Mutating an antibody Fv against a phosphopantetheine-binding protein

The target was a phosphopantetheine-binding protein from Betaproteobacteria, or possibly one domain of it. The site lay mostly on helices, where exposed hydrophobic side chains sat among acidic and basic ones.

Target sequence: MDSIGLIREFLEERLGVAPETVVAEAPLGELGVDSLMMLELIFEFEDRFGVKLSKDLKSPRTVGEMVSLMDRLRSQQP

Starting Fv, with heavy and light variable domains: VH: EVQLVESGGGLVKPGGSLKLSCAASGFTFSDYGMSWVRQTPEKRLEWVAMILFGEDDKYYPDSVKGRFTISRDNAKNTLYLQMSSLRSEDTAMYYCARLGKHSPLAYWGQGTLVTVSA VL: DIQMTQSPASQSASLGESVTITCLASQTINKGLAWYQQKPGKSPQLLIYAADKLQDGVPSRFSGSGSGTKFSFKISSLQAEDFVSYYCQQGATIFFTFGGGTKLEIK

Modelled complex:
């Protein structure tokens, strides 16, 4: 599953967000993603793909920024 | 496996201060947000503090804001709750809890009792 | 703040019966609701998360449903160990709030 697909699945399940509204330019805060939901999304990503996000990375503000972060970390995996 | 053990509870007079500790084991402590939740004598559950990452990501309800401070020492795997200006309404069992993907609180300690009485 | 109104405050039932507990949120929390069981002298234990998802190791007689502002928690075929207290909790925001609790008593 690609990174945006995982984000769409998570937001629909946890926050009831329609998947079609989850587009690259959408601000995560407007979709209901606060600091708690961000932490839970990160955990879902880590579990799904067996990676560990650095706590030093800046928090993404939009869906597209989150997708880019997730894709970059997945491409660095052996 | 995951263990959370609270300590530091006791009897204190109104206006007093108390510091609670929560020793964590069985997981990588620095990877998780942590919370304090209290249960009153009437059995109501009330969230009182949250810390997500580091020292800058702290949250409180209005009922304790300015009086309680959550903190963590990741090197010691320990969560703290500094309480000041205590009131009788703060009498409760205080639980340490871990945030995680089974949000919000899949793991709880056994609690430490705080009694605020004249 | 999001208020959670849980009902009933207490409920009597017999072994093998089914019971339903309800939580109402003061504003939409989508599916950001959890259900906890608390046995006497113990801390709360998570049963249901995301309104309708069963935590690992929880018996299938427990179920949850709902979205938005109205949520239900059901126990089918009550066992002796189920006659304890239950709480709902919204975790849709970082400012968690709990329902007032329901004490389930054997008739």
């Amino acid at each position: 599953m690609d990174s945006i697909g995982l984000i769409r699945e998570f937001l629909e399940e946890r926050l009831g967000v329609a998947p079609e509204t989850v587009v690259a330019e959408a601000p995560l805060g407007e979709l209901g993603v606060d600091s708690l939901m961000m932490l839970e999304l990160i955990f879902e990503f880590e579990d799904r793909f067996g990676v560990k996000l650095s706590k030093d990375l800046k928090s993404p503000r939009t869906v597209g920024e989150m997708v880019s972060l997730m894709d970059r970390l997945r491409s660095q995996q052996p | 496996e995951v263990q959370l053990v609270e300590s530091g509870g006791g009897l204190v007079k109104p206006g007093g201060s108390l510091k609670l500790s929560c020793a964590a084991s069985g997981f990588t402590f620095s990877d998780y947000g942590m919370s304090w939740v209290r249960q009153t004598p009437e059995k109501r559950l009330e969230w009182v503090a949250m810390i997500l990452f580091g020292e800058d990501d702290k949250y409180y309800p209005d009922s304790v804001k300015g009086r309680f401070t959550i903190s963590r020492d990741n090197a010691k795997n320990t969560l703290y709750l500094q309480m000041s200006s205590l009131r009788s309404e703060d009498t409760a069992m205080y639980y340490c809890a871990r945030l995680g993907k089974h949000s919000p609180l899949a793991y709880w300690g056994q609690g430490t009792l705080v009694t605020v009485s004249a | 703040d999001i208020q959670m109104t849980q009902s009933p405050a207490s409920q009597s039932a017999s072994l093998g019966e089914s019971v339903t507990i309800t939580c109402l949120a003061s504003q939409t929390i989508n599916k950001g609701l959890a259900w906890y069981q608390q046995k006497p002298g113990k801390s709360p234990q998570l049963l249901i998360y995301a309104a309708d998802k069963l935590q690992d190791g929880v018996p299938s007689r427990f179920s949850g449903s709902g979205s938005g502002t109205k949520f239900s928690f059901k126990i089918s075929s009550l066992q002796a160990e189920d006659f304890v207290s239950y709480y709902c909790q919204q975790g849709a925001t970082i400012f968690f709030t709990f329902g007032g609790g329901t004490k389930l008593e054997i008739k």

All structures and changes in binding came from computation, and none was measured. Numbering ran sequentially along each chain, and antibody residues are marked heavy or light. Each variant was made from the best design so far, called the parent, and replaced it only if predicted to bind better.

1. The first variant changed heavy Tyr59 to Leu in CDR-H2, with heavy Leu99 to Pro and Gly100 to Ser in CDR-H3. The starting Fv had no reliable placement on the target, so the old contacts were unknown. Predicted binding strength was lower than for the parent. The variant could not be placed reliably either, leaving no structural explanation, and it was dropped.

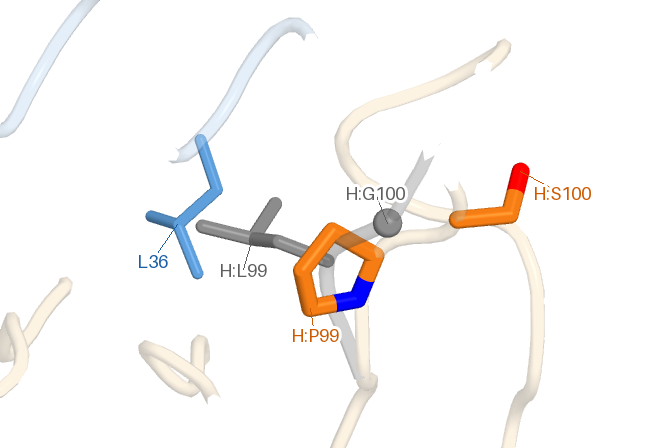
Heavy Leu99 to Pro and Gly100 to Ser near target Leu36, with the parent laid onto the variant's pose (old side chains gray, new ones orange, target residues blue). Here and below, any dashes link polar atoms that lie close in one sampled model; only those that persist from model to model count as bonds in the text.

2. Heavy Phe53 to Pro in CDR-H2 and heavy Leu99 to Ile were combined with light Gly32 to Lys in CDR-L1. The old contacts were again unknown. This sequence was predicted to bind about as tightly as the parent, which stayed. Heavy Pro53 rested against target Leu39, and heavy Ile99 against target Leu36. Light Lys32 formed a salt bridge with target Glu40 but lay near target Arg14, so repulsion may have offset attraction.

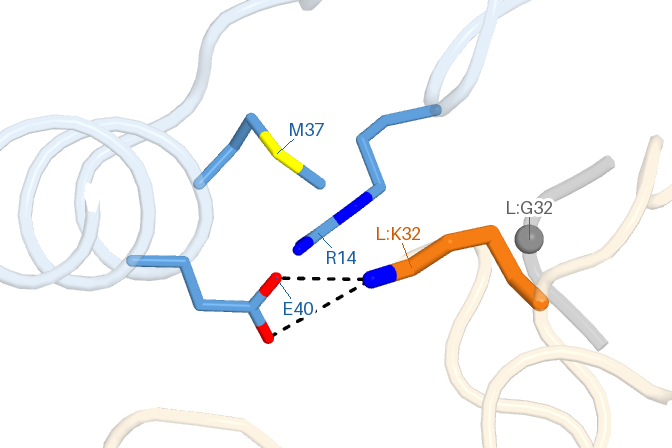
Light Gly32 to Lys, with target Arg14, Met37 and Glu40.

3. Heavy Phe53, whose contacts in the parent were undefined, was mutated to Leu alone. The computed outcome was a binder likely tighter than the parent, and the mutation was carried forward. Heavy Leu53 packed against target Leu39. A branched aliphatic side chain may have fitted that hydrophobic spot more easily than a broad aromatic ring.

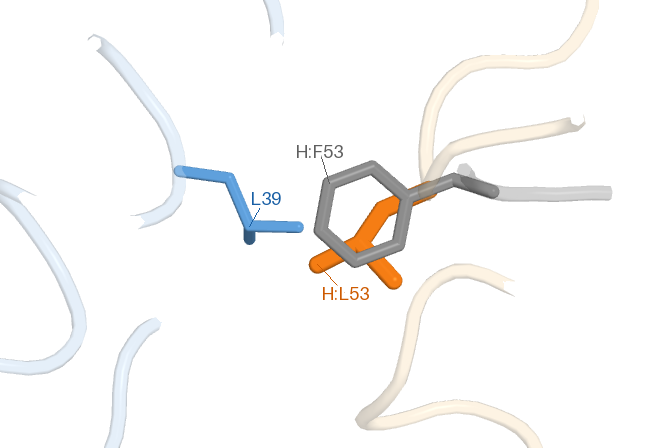
Heavy Phe53 to Leu, with target Leu39.

4. Light Asn30 in CDR-L1, which lay against target Leu15, was mutated to Leu. Modelled binding strength fell below the parent's, and the variant was discarded. Its position on the target became uncertain, so contacts could not explain the loss. Offering a leucine to a hydrophobic neighbor was not enough in this parent.

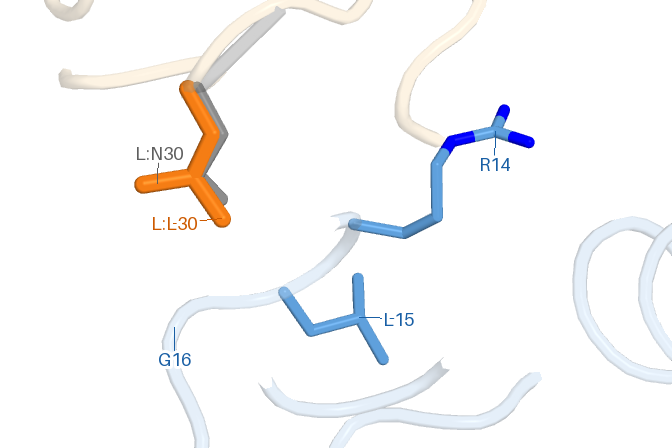
Light Asn30 to Leu, laid onto the parent's pose beside target Arg14, Leu15 and Gly16.

5. This variant carried heavy Tyr32 to Lys in CDR-H1, heavy Leu52 to Met in CDR-H2 and light Thr93 to Lys in CDR-L3. The tyrosine had grazed target Phe43, the leucine had packed against target Ser35 and Leu36, and the threonine had brushed target Asp34 and Leu36. The sequence was predicted to bind far more loosely and was dropped. No dependable pose emerged, although adding charges beside hydrophobic residues could have been costly.

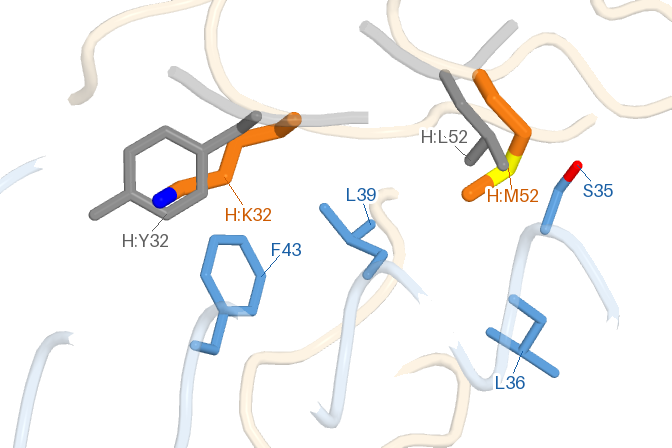
Heavy Leu52 to Met and Tyr32 to Lys, with target Ser35, Leu36, Leu39 and Phe43.

6. Light Gly91 in CDR-L3, in marginal contact with target Leu36, was mutated to Ser. The prediction was a binder likely on par with the parent, so glycine stayed. Serine made the same faint contact, and its hydroxyl apparently found no useful partner.

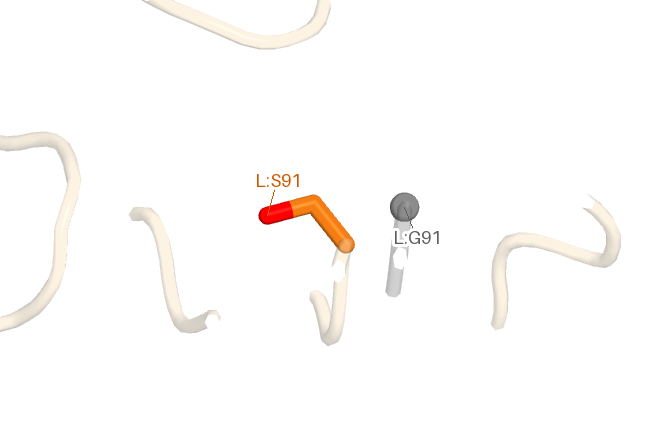
Light Gly91 to Ser, with no target residue close enough to draw.

7. Heavy His102 to Arg and Pro104 to Ala in CDR-H3 came with light Ile94 to Ser in CDR-L3. The histidine had only skimmed target Arg14, Glu44 and Asp47, and the proline had no stable contact. The isoleucine had packed against target Leu36 and made a backbone hydrogen bond to target Asp34. Predicted binding strength was far higher than for the parent, and all three mutations were kept. Heavy Arg102 lay against target Phe10 and formed salt bridges with target Glu13 and Glu44. Heavy Ala104 stayed clear of the target, while light Ser94 only brushed that position's former partners. Elsewhere, heavy Met50 and Ser103 gained packing against target Leu36, heavy Asp57 replaced heavy Tyr59 in hydrogen bonding to target Ser35, and heavy Lys101 lost its packing against target Phe43. Arginine's reach and charge plausibly suited the acidic patch, but its contribution was not isolated.

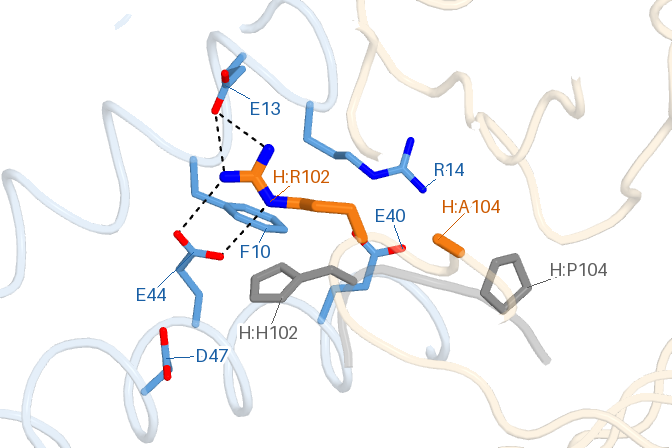
Heavy His102 to Arg and Pro104 to Ala, with target Phe10, Glu13, Arg14, Glu44 and Asp47.

8. The next mutations were heavy Asp57 to Glu, Leu99 to Pro and Ser103 to Lys. The aspartate had hydrogen bonded to target Ser35, and the leucine had grazed target Leu36. The serine had packed against target Leu36 and hydrogen bonded to target Glu40 through both side chain and backbone. The sequence was expected to bind far more loosely and was rejected. It had no trustworthy pose, but proline or the longer lysine may have disturbed the fit of CDR-H3.

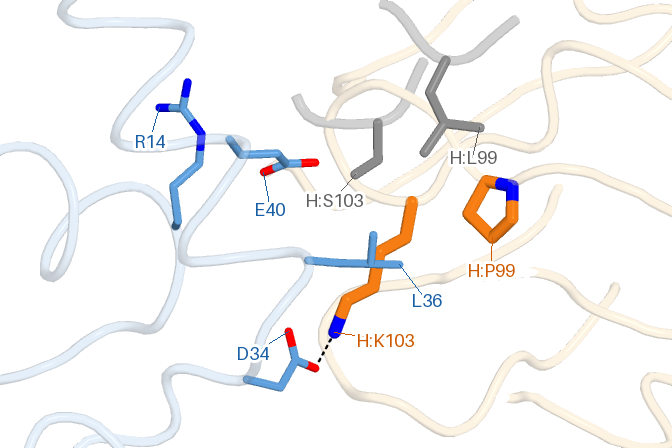
Heavy Ser103 to Lys and Leu99 to Pro, with target Arg14, Asp34, Leu36 and Glu40.

9. Light Asn30 to Leu returned, now with light Gly32 to Asn and, in CDR-L3, light Phe96 to Trp. The old asparagine had hydrogen bonded to the backbone of target Arg14, the glycine had just reached that residue, and the phenylalanine had rested on target Leu36. The computed outcome was a likely tighter binder, which became the parent. Light Leu30 packed against target Leu15, while light Trp96 had no lasting contact. Light Asn32 lay against target Arg14, hydrogen bonding to its backbone and side chain. Heavy Lys101 gained packing against target Phe43 and Asp47, and heavy Ser103 exchanged its packing against target Leu36 for a hydrogen bond to target Arg14. Since light Leu30 had been unfavorable alone, the new bonds to target Arg14 seemed the likelier source of the gain.

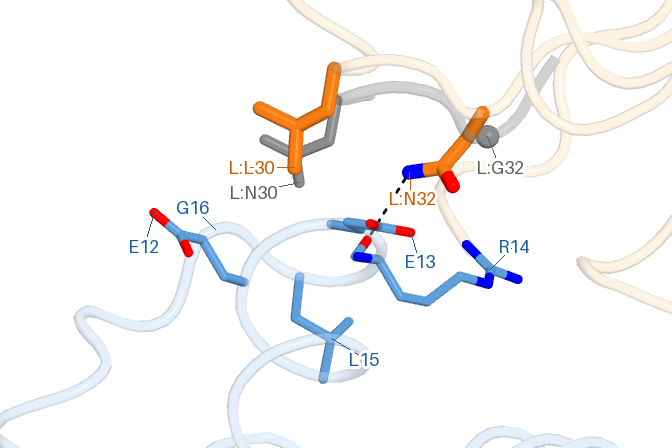
Light Asn30 to Leu and Gly32 to Asn, with target Glu12 through Gly16.

10. Heavy Lys101 to Tyr and Ser103 to Glu were joined by light Leu30 to Gln. The lysine had packed against target Phe43 and Asp47, forming a salt bridge with the latter. The serine had hydrogen bonded to target Arg14 and Glu40, and the leucine had met target Leu15. Computed binding strength was far lower than for the parent, which stayed. The pose was unresolved, but removing a salt bridge and placing an acid near target Glu40 were both plausible costs.

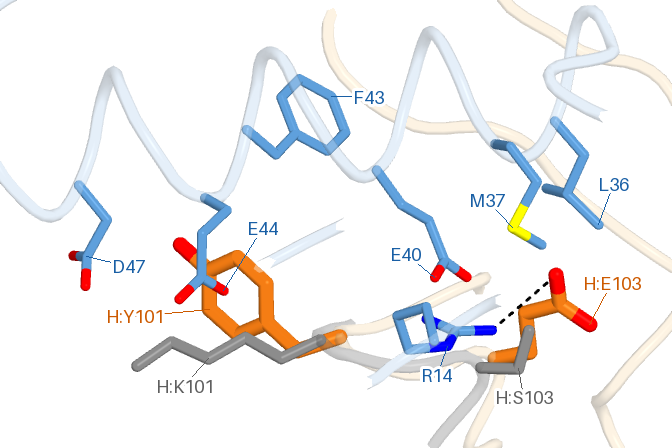
Heavy Ser103 to Glu and Lys101 to Tyr, with target Arg14, Glu40, Phe43 and Asp47.

11. Heavy Gly33 in CDR-H1, in slight contact with target Leu39, was mutated to Asp. The sequence containing this single mutation was predicted to bind far more loosely and was dropped. It could not be placed with confidence. Glycine probably left room for the target's leucine, whereas aspartate added bulk and a charge that is costly to bury.

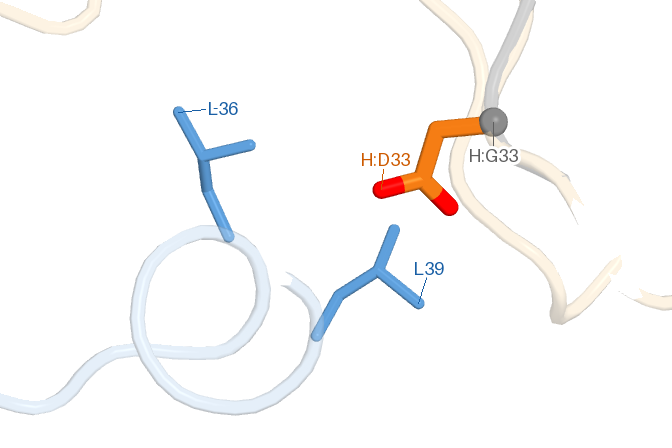
Heavy Gly33 to Asp, laid onto the parent's pose beside target Leu36 and Leu39.

12. This variant changed heavy Tyr32 to Arg, Leu52 to Trp and Tyr59 to Lys. These had, respectively, packed against target Phe43, packed against target Ser35 and Leu36, and grazed target Ser35. The prediction was a binder likely much looser than the parent, which stayed. Heavy Arg32 only brushed target Phe43, heavy Trp52 lay on target Leu36 and Leu39, and heavy Lys59 had no stable partner. Light Leu30 gained contact with target Gly16, but heavy Met50 and Lys101 lost their packing against target Leu36 and Phe43, and heavy Ser103 lost its backbone bond to target Glu40. The added bulk or charge may have unseated neighboring loops.

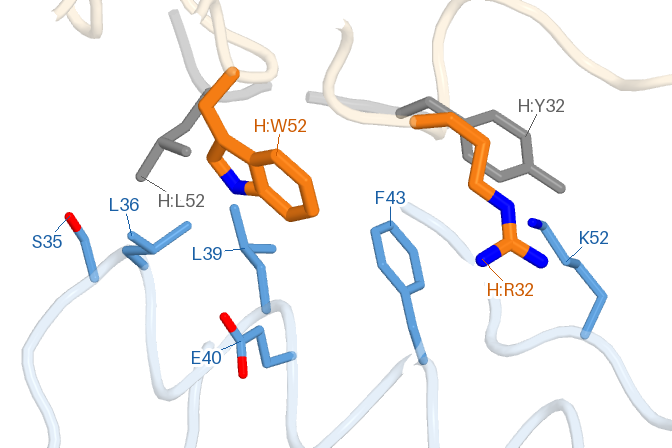
Heavy Leu52 to Trp and Tyr32 to Arg, with target Ser35, Leu36, Leu39 and Phe43.

13. Heavy Thr28 to Val in CDR-H1 accompanied heavy Asp57 to Tyr and light Leu30 to Val. The threonine had no regular contact, the aspartate by now only grazed target Ser35, and the leucine lay against target Leu15. Modelled binding strength was lower than for the parent, and the variant was set aside. Heavy Val28 remained unengaged, heavy Tyr57 packed against target Ser35, and light Val30 met target Gly16. The shorter valine may have given up useful contact with target Leu15.

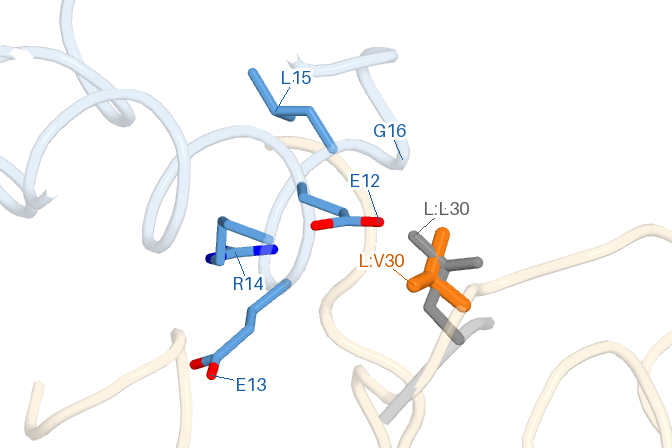
Light Leu30 to Val, with target Glu12 through Gly16.

14. Light Gln55 in CDR-L2, which had no persistent target contact, was mutated to Ala. The sequence was predicted to bind with about unchanged tightness and was not adopted. Alanine found no partner either, suggesting that this position lay outside the interface.

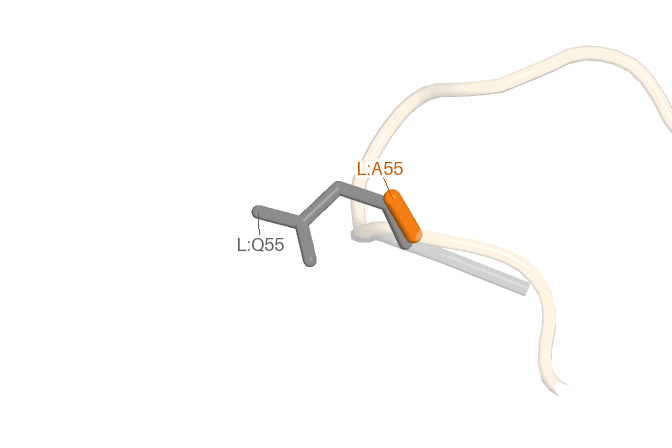
Light Gln55 to Ala, with no target residue near enough to draw.

15. Heavy Ser30 to Phe in CDR-H1 was combined with heavy Tyr32 to Leu and Leu52 to Val. The serine had hydrogen bonded to target Lys55, the tyrosine had rested on target Phe43, and the leucine on target Ser35 and Leu36. The computed outcome was a binder likely looser than the parent, which stayed. Heavy Phe30 had no stable contact, heavy Leu32 met target Leu39, and heavy Val52 packed against target Ser35, Leu36 and Leu39. Heavy Asp31 lost its salt bridge with target Lys52. The new packing apparently did not repay the lost polar and aromatic contacts.

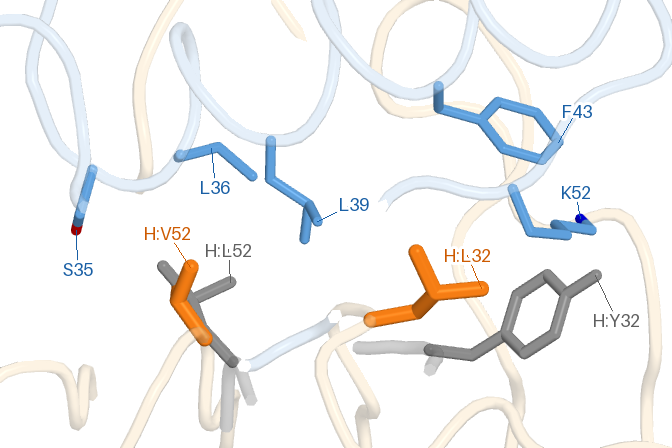
Heavy Leu52 to Val and Tyr32 to Leu, with target Ser35, Leu36, Leu39, Phe43 and Lys52.

16. Light Asn32, which packed against target Arg14 and hydrogen bonded to it, was returned to Gly. Predicted binding strength was lower than for the parent, so asparagine stayed. Glycine scarcely reached target Arg14. This reversal isolated a contribution from the asparagine, most likely through its hold on that arginine.

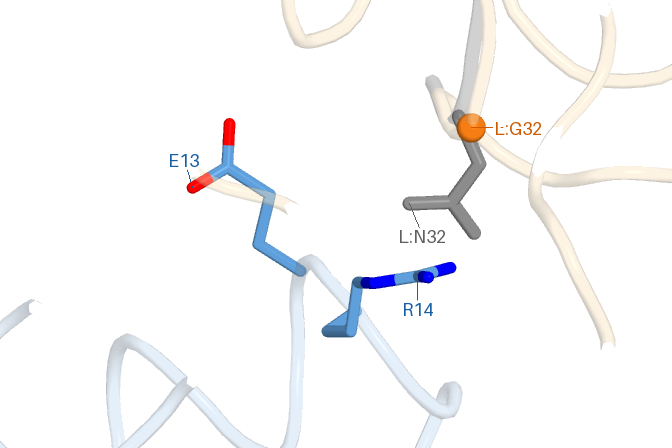
Light Asn32 to Gly, with target Glu13 and Arg14.

17. Heavy Leu52 to Val and Asp57 to Leu came with light Gly91 to Asp. The leucine had packed against target Ser35 and Leu36, the aspartate had brushed target Ser35, and the glycine's backbone had hydrogen bonded to target Arg14. The sequence was predicted to bind far more loosely and was dropped. Heavy Val52 packed only against target Leu36, and heavy Leu57 grazed target Ser35 and Leu36. Light Asp91 kept the backbone bond and added a salt bridge with target Arg14. However, heavy Ser103 lost its bond to that arginine, and heavy Lys101 its packing against target Phe43 and Asp47. The new bridge may have competed with existing contacts, although the heavy mutations could also have been responsible.

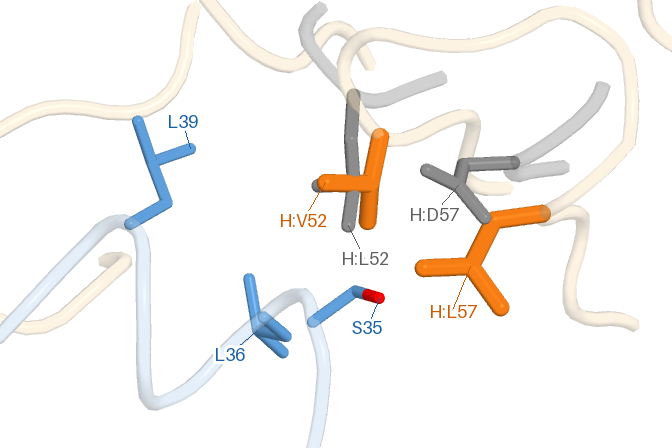
Heavy Leu52 to Val and Asp57 to Leu, with target Ser35, Leu36 and Leu39.

The best design overall was variant 9, which had a confidently modelled interface and was predicted to bind far better than the start. It carried heavy Phe53 to Leu, His102 to Arg and Pro104 to Ala, with light Asn30 to Leu, Gly32 to Asn, Ile94 to Ser and Phe96 to Trp.

Final sequence: VH: EVQLVESGGGLVKPGGSLKLSCAASGFTFSDYGMSWVRQTPEKRLEWVAMILLGEDDKYYPDSVKGRFTISRDNAKNTLYLQMSSLRSEDTAMYYCARLGKRSALAYWGQGTLVTVSA VL: DIQMTQSPASQSASLGESVTITCLASQTILKNLAWYQQKPGKSPQLLIYAADKLQDGVPSRFSGSGSGTKFSFKISSLQAEDFVSYYCQQGATSFWTFGGGTKLEIK

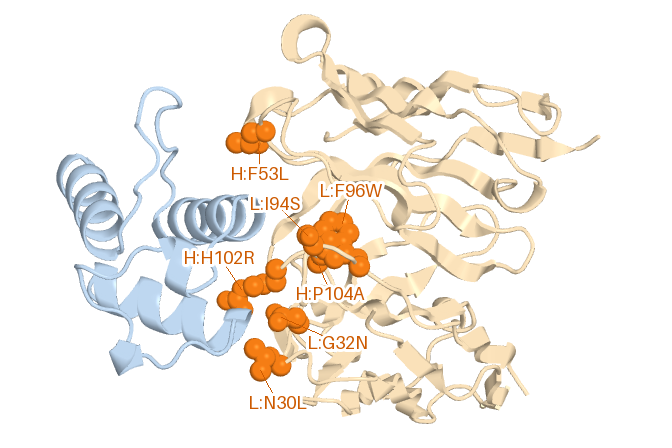
The final complex, with the target pale blue, the Fv pale orange and side chains that differ from the start as orange spheres.

The predictions favored a hydrophobic center of moderate bulk, with heavy Met50, Leu52 and Leu53 over target Leu36 and Leu39, and aromatic heavy Tyr32 against target Phe43. Around it they favored complementary charges: heavy Arg102 for target Glu13 and Glu44, heavy Lys101 for target Asp47, and heavy Asp31 for target Lys52 and Lys55, helped by a hydrogen bond from heavy Ser30. Where the oppositely charged target Arg14 and Glu40 lay close, they favored small, neutral hydrogen bonding groups, supplied by light Asn32, heavy Ser103 and the backbone of light Gly91. Light Leu30 covered target Leu15 but showed no benefit on its own.

Single mutations supported heavy Leu53 and light Asn32 and argued strongly against aspartate in place of heavy Gly33. Combined mutations argued, less directly, against replacing heavy Tyr32 or Leu52, putting proline at heavy position 99, or placing either charge at heavy position 103. Even a new salt bridge was not favored when established contacts were lost around it.